The target is phosphinothricin N-acetyltransferase from Actinomycetes.

Target sequence: MPDIAVRPAWPDDLPQIASIYDHYVRSTTVTLEETPPDRAGWSKRYWSLAERGLPFFVAELNGRVAGYAYCAPWKTRSAYRYCVEESIYLAPWATGRRIGGVLLDRTLEECARIGMREVIAVLTMAPDVVDSNSFRLHRSRGFDVAGRLSGVGVKHGTTVDTVIMQRTLSEGFDTNRAESIDRPRVHA

Starting binder sequence: MTDEEAVKKIFEKLRENPPEPFSLEGGAEFVLSEGLSDEEAVKKFYKILKRLFPERSKDLLEKYKK

All structures and binding effects described here are computational predictions, not experimental measurements.

The first step is E20R/R56L, and predicted affinity turns out far lower. In the starting design, binder Glu20 forms a salt bridge with target Arg39, while binder Arg56 lies against target Trp10 and pairs with Asp12. One swap puts a positive charge opposite an arginine, and the other deprives an aspartate of its partner. Either could be costly, but the variant cannot be placed reliably on the target. The starting design remains the current lead.

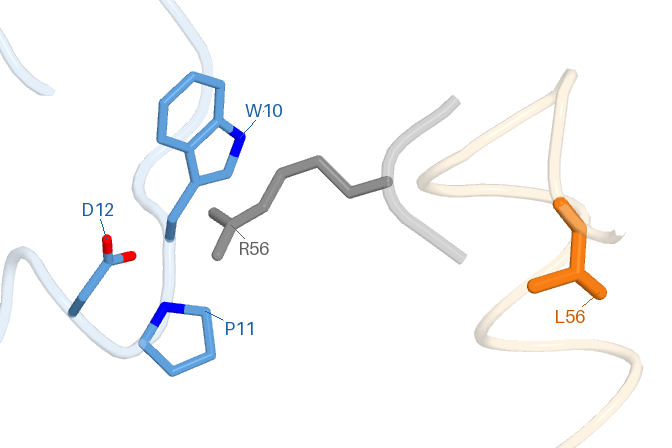
R56L, laid onto the earlier design's pose near target Trp10, Pro11 and Asp12, with the old side chain gray, the new one orange and target residues blue. The close-ups each come from a single predicted structure, whose polar contacts are dashed; the text goes by what most predictions agree on, which may be fewer bonds.

The S23M/E34N variant shows reduced binding in the model. Binder position 23, in a loop, only grazes target Pro11 and Trp47 as either serine or methionine. In helix 2, Asn34 replaces a like-charge approach to target Glu51 with a hydrogen bond, which looks favorable, although binder Phe22 loses contact with target Ser43. The loss cannot be assigned to either swap, and neither is kept.

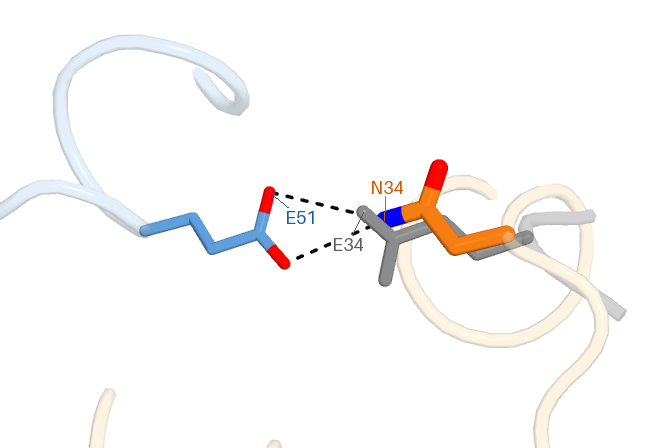
E34N beside target Glu51.

For G27V/F30N, predicted binding is much lower, and no dependable pose emerges. Phe30, in binder helix 2, normally covers target Lys44, Trp47, Ser48 and Glu51, a surface that a small, polar asparagine is poorly suited to bury. Valine also adds bulk where binder Gly27 passes close to target Trp47. Both effects are plausible, and the pair is dropped.

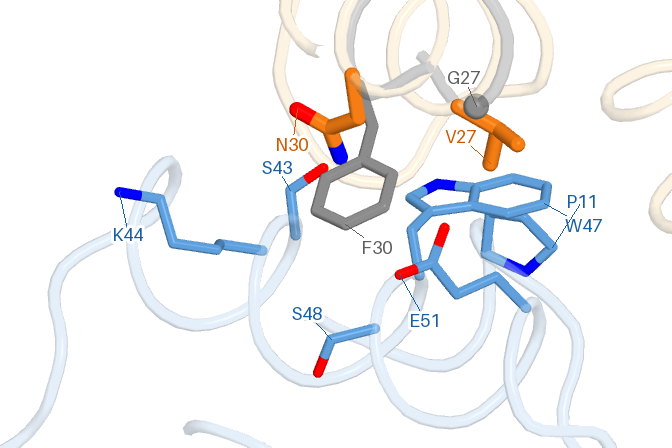
G27V/F30N, laid onto the earlier design's pose, with target Pro11, Ser43, Lys44, Trp47, Ser48 and Glu51.

Following F22V, computed affinity turns out lower. From its loop, binder Phe22 reaches target Leu14, Pro15, Arg39, Trp42 and Ser43. The variant's placement is uncertain, but a short, branched valine probably cannot span this largely nonpolar patch. Phenylalanine stays.

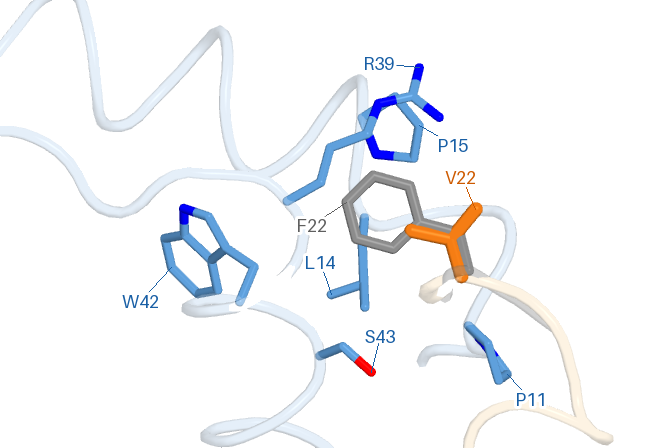
F22V among target Pro11, Leu14, Pro15, Arg39, Trp42 and Ser43.

The E34L variant shows improved predicted binding. Binder Glu34 sat close to target Glu51, and leucine removes that pairing of negative charges without making a persistent contact of its own. Relief of repulsion may contribute, but asparagine also removed the charge and brought no gain alongside S23M, so leucine's nonpolar, helix-favoring character may matter too. The gain comes even though binder Glu20, Pro21 and Phe22 lose their links to target Arg39, Ser43 and Trp42, respectively. This variant becomes the current lead.

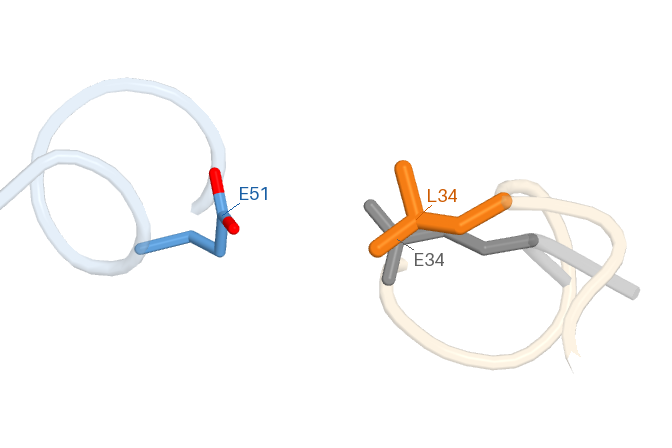
E34L beside target Glu51.

For G27A/F53M, modelled binding is far lower, with no trustworthy arrangement of the complex. The loop residue Phe53 of the binder ordinarily rests against target Trp10, Pro11, Tyr46 and Trp47. A flexible methionine may fit this aromatic cluster less well than a flat ring, and even alanine might crowd the space at binder position 27. The two effects cannot be separated, and both swaps are discarded.

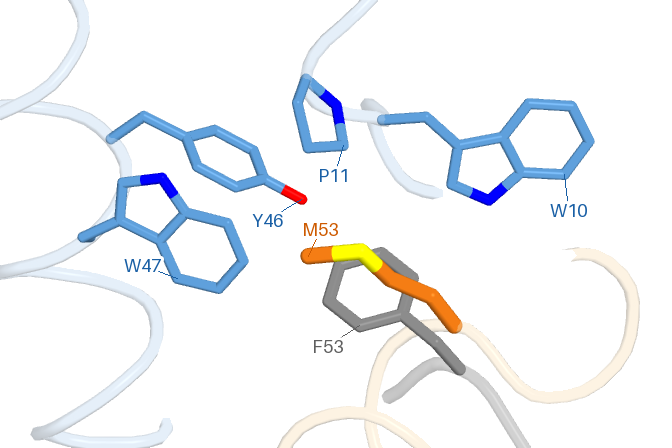
F53M, laid onto the earlier design's pose, with target Trp10, Pro11, Tyr46 and Trp47.

Predicted affinity after F22M/L24I turns out higher. Binder Met22 keeps the contacts with target Leu14, Pro15 and Arg39 and also reaches Trp42, whereas Ile24 in helix 2 only brushes the Pro11 and Trp47 that leucine pressed against. The binder's Glu20 regains its salt bridge, and its Pro21 recovers a backbone hydrogen bond to target Ser43 while meeting Ala40. The pair may seat the loop better, and both swaps join Leu34 in the current lead.

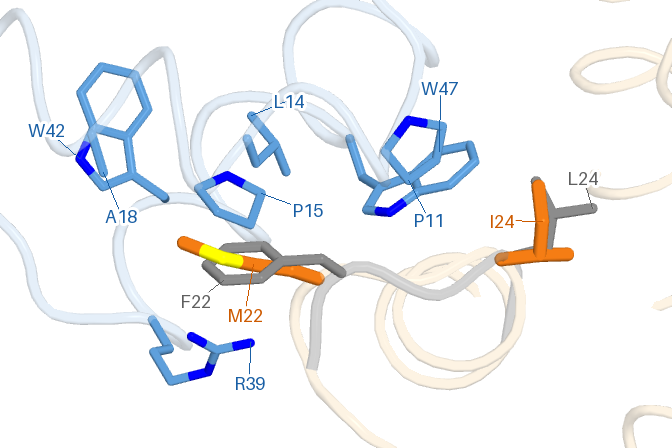
F22M/L24I with target Pro11, Leu14, Pro15, Ala18, Arg39, Trp42 and Trp47.

The S23T variant shows essentially unchanged binding in the prediction. In the current lead, the backbone of binder Ser23 forms a hydrogen bond with target Trp47; threonine merely skims Trp47 and Pro11. A contact that binder Leu34 has by now made with target Glu51 also disappears. Neither contact seems decisive, and serine is retained.

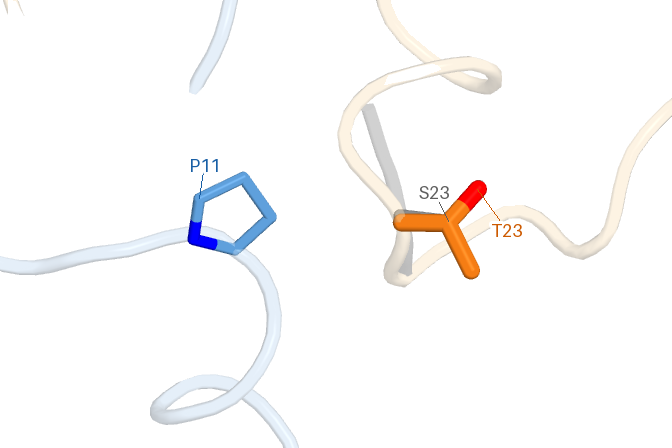
S23T near target Pro11.

For I48K, computed binding is sharply lower. Ile48, in binder helix 3, lies against target Trp47, Ala50 and Glu51. Lysine keeps only Glu51, with which it forms a salt bridge, while binder Phe45 parts from Trp47 and binder Leu34 and Lys44 no longer nestle against Glu51. An exposed ion pair apparently cannot repay the loss of nonpolar burial, so the current lead stands.

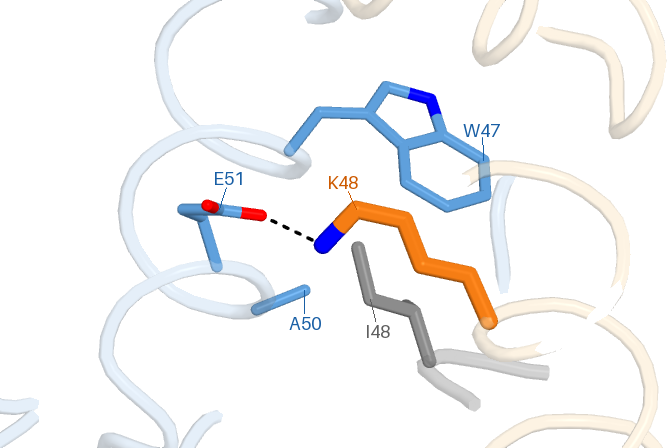
I48K with target Trp47, Ala50 and Glu51.

Affinity following P21V/F30M is predicted to be far lower, and the model finds no convincing pose. Binder Pro21 had touched target Arg39 and Ala40, with its backbone bonded to Ser43, and valine would loosen the loop's geometry. Methionine at binder position 30 remains hydrophobic but lacks the ring that covered the surface around target Trp47. Either could explain the decline, and neither is carried forward.

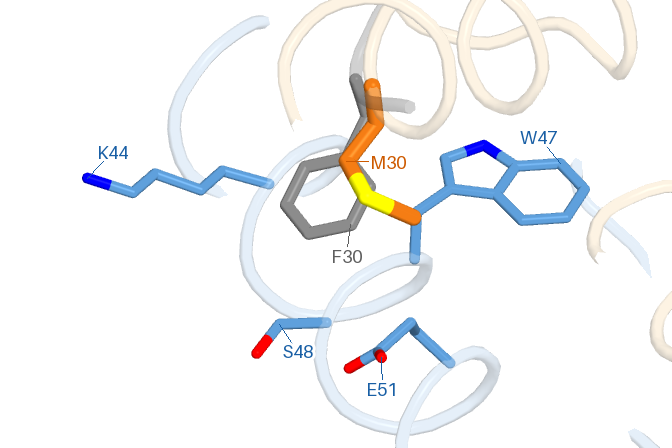
F30M with target Lys44, Trp47, Ser48 and Glu51.

The G26A variant shows about the same modelled binding. Glycine and alanine at this position in binder helix 2 both make only glancing contact with target Ser43 and Trp47, although binder Pro21 loses touch with target Ala40. There seems to be room for a methyl group but little reward for it here, and the swap is not adopted.

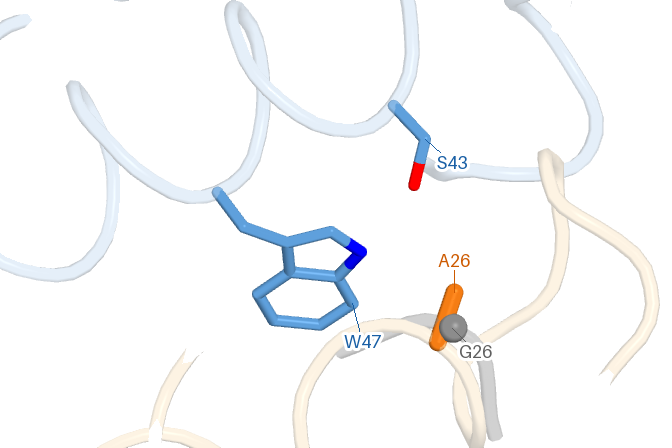
G26A near target Ser43 and Trp47.

For L34Y, predicted binding is lower. Binder Tyr34 lies against target Glu51, as leucine does, and adds a hydrogen bond, so the contacts do not explain the decline. Asn34 formed a bond to the same glutamate in another weaker variant, which suggests that such a bond is worth little. Leucine stays.

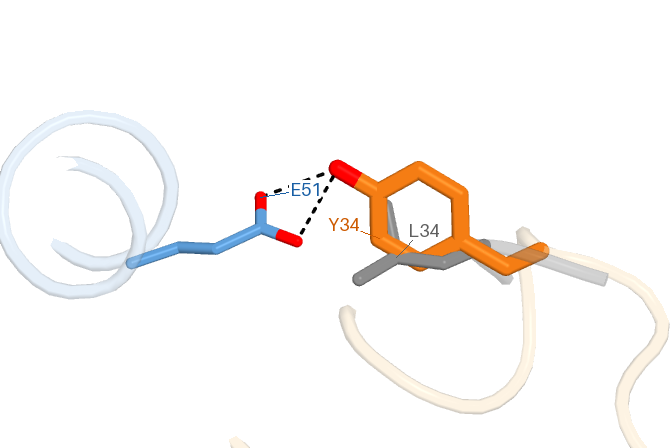
L34Y beside target Glu51.

Computed affinity following E20D/E29L turns out roughly unchanged. The shorter binder Asp20 still pairs with target Arg39, and binder position 29 has no lasting contact with the target as either glutamate or leucine. Binder Pro21 and Leu34 slip away from target Arg39 and Glu51, respectively, at no evident net cost. The current lead is kept.

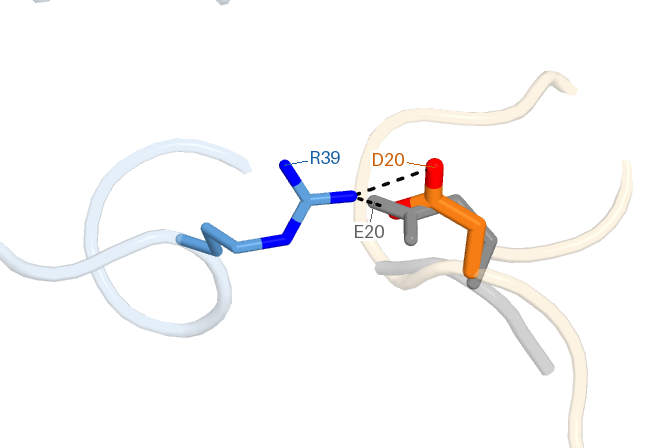
E20D opposite target Arg39.

The F30L/L52Y variant shows greatly reduced predicted binding and cannot be positioned with any certainty. Leucine removes the aromatic ring at binder position 30, while tyrosine enlarges the helix 3 residue that rests on target Ala50. Every replacement of Phe30 so far has accompanied a large loss, which points to a need for its ring, though each came with a second swap. The pair is set aside.

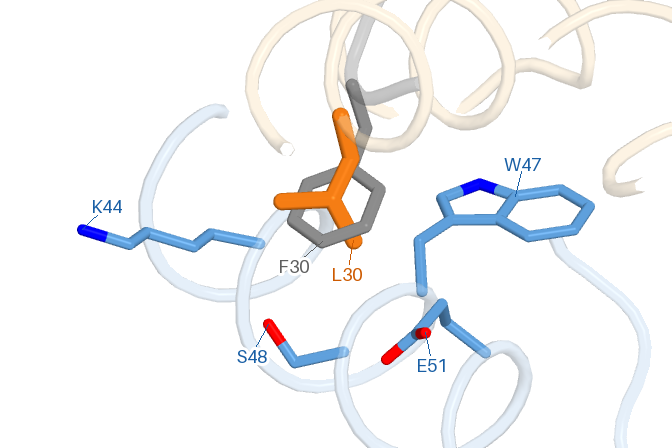
F30L with target Lys44, Trp47, Ser48 and Glu51.

For M22F/G26A, modelled binding is higher. The restored binder Phe22 contacts target Leu14, Pro15 and Arg39 but not Trp42, and Ala26 remains at the fringe of Ser43 and Trp47. Binder Pro21 and Phe45 lose target Ala40 and Trp47, respectively, so added contacts do not explain the gain. Since G26A alone was neutral, the rigid ring probably helps, at least alongside Ala26. This also hints that L24I was the useful half of F22M/L24I. The variant becomes the current lead.

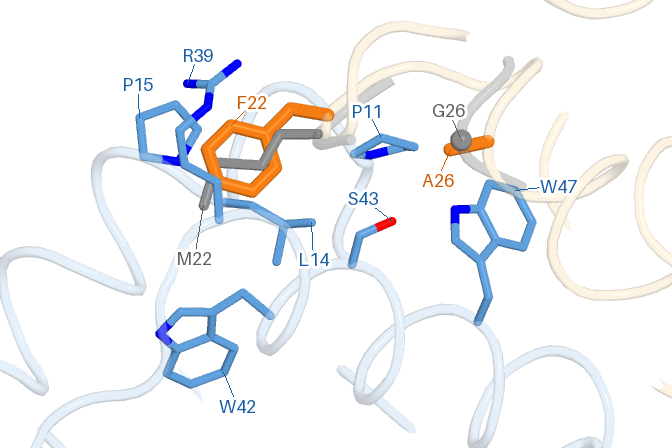
M22F/G26A with target Pro11, Leu14, Pro15, Arg39, Trp42, Ser43 and Trp47.

Predicted affinity after S23T/V31I turns out much the same. Binder Thr23 barely reaches target Pro11 and Trp47, like the serine before it. Ile31, in binder helix 2, extends to target Glu51, which valine did not steadily touch, while binder Ile48 loses target Trp47. These changes may offset each other, and neither swap is kept.

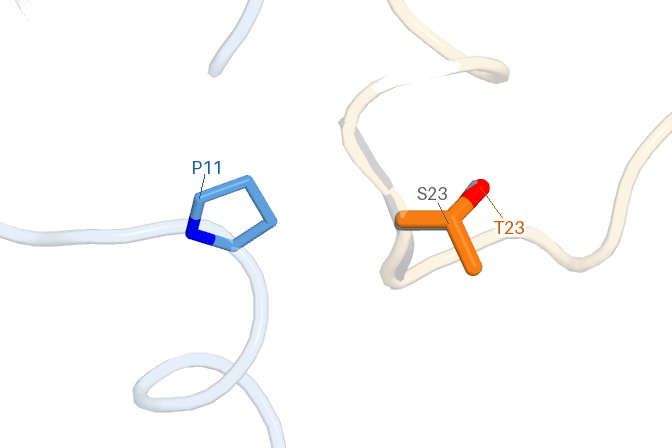
S23T near target Pro11.

The E20D/S23T variant shows no appreciable change in computed binding. Binder Asp20 preserves the salt bridge to target Arg39, Thr23 stays peripheral, and binder Phe45 regains contact with target Trp47. Both swaps conserve the original chemistry, which probably explains the tolerance, and the current lead is unchanged.

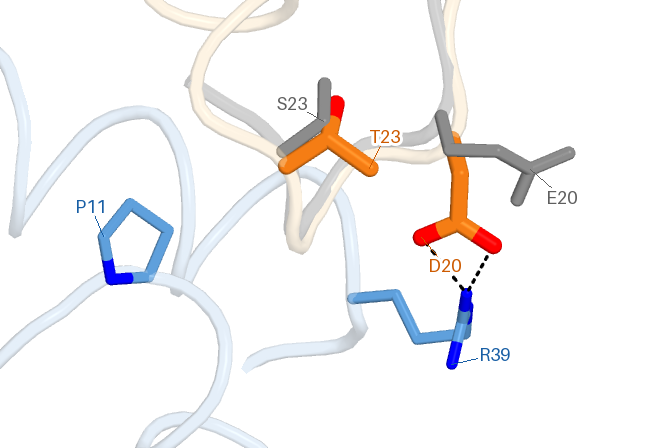
E20D/S23T with target Pro11 and Arg39.

The best design overall is thus the one reached with M22F/G26A, which differs from the start by L24I/G26A/E34L. It is predicted to bind far better than the starting design, and its interface is modelled with confidence.

Final binder sequence: MTDEEAVKKIFEKLRENPPEPFSIEAGAEFVLSLGLSDEEAVKKFYKILKRLFPERSKDLLEKYKK

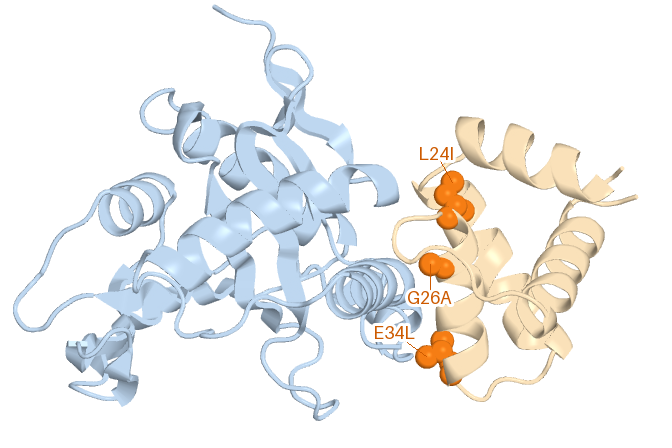
The final complex, with the target pale blue, the binder pale orange and the side chains that differ from the start shown as orange spheres.

The predictions favor a binder that covers target Trp47 and the neighboring surface with well-fitted nonpolar side chains. Binder Phe30 and Phe53 flank that tryptophan, Ile48 lies across it and Glu51, Leu52 meets Ala50, and Phe22 covers Leu14, Pro15 and Arg39. The evidence is most direct at binder position 22, where phenylalanine is favored, methionine is workable and valine appears too small, and at position 48, where isoleucine far outperforms lysine. The case for Phe30, Phe53, Leu52 and the loop residue Pro21 rests on paired swaps.

Around this core, the predictions favor keeping complementary charges: glutamate or aspartate at binder position 20 for target Arg39, Arg56 for target Asp12, and Lys44, which was never varied, for target Glu51. Next to Glu51, binder position 34 does best as leucine. Ile24 and Ala26 accompany gains while making little direct contact, and positions 23, 29 and 31 tolerate the modest changes made in the neutral variants. The changes to avoid are an acid at position 34, loss of the aromatic rings, and any trade of nonpolar burial for a new polar bond to Glu51. Added bulk at binder position 27 also warrants caution, since both variants that replace its glycine, each with another swap, fare far worse.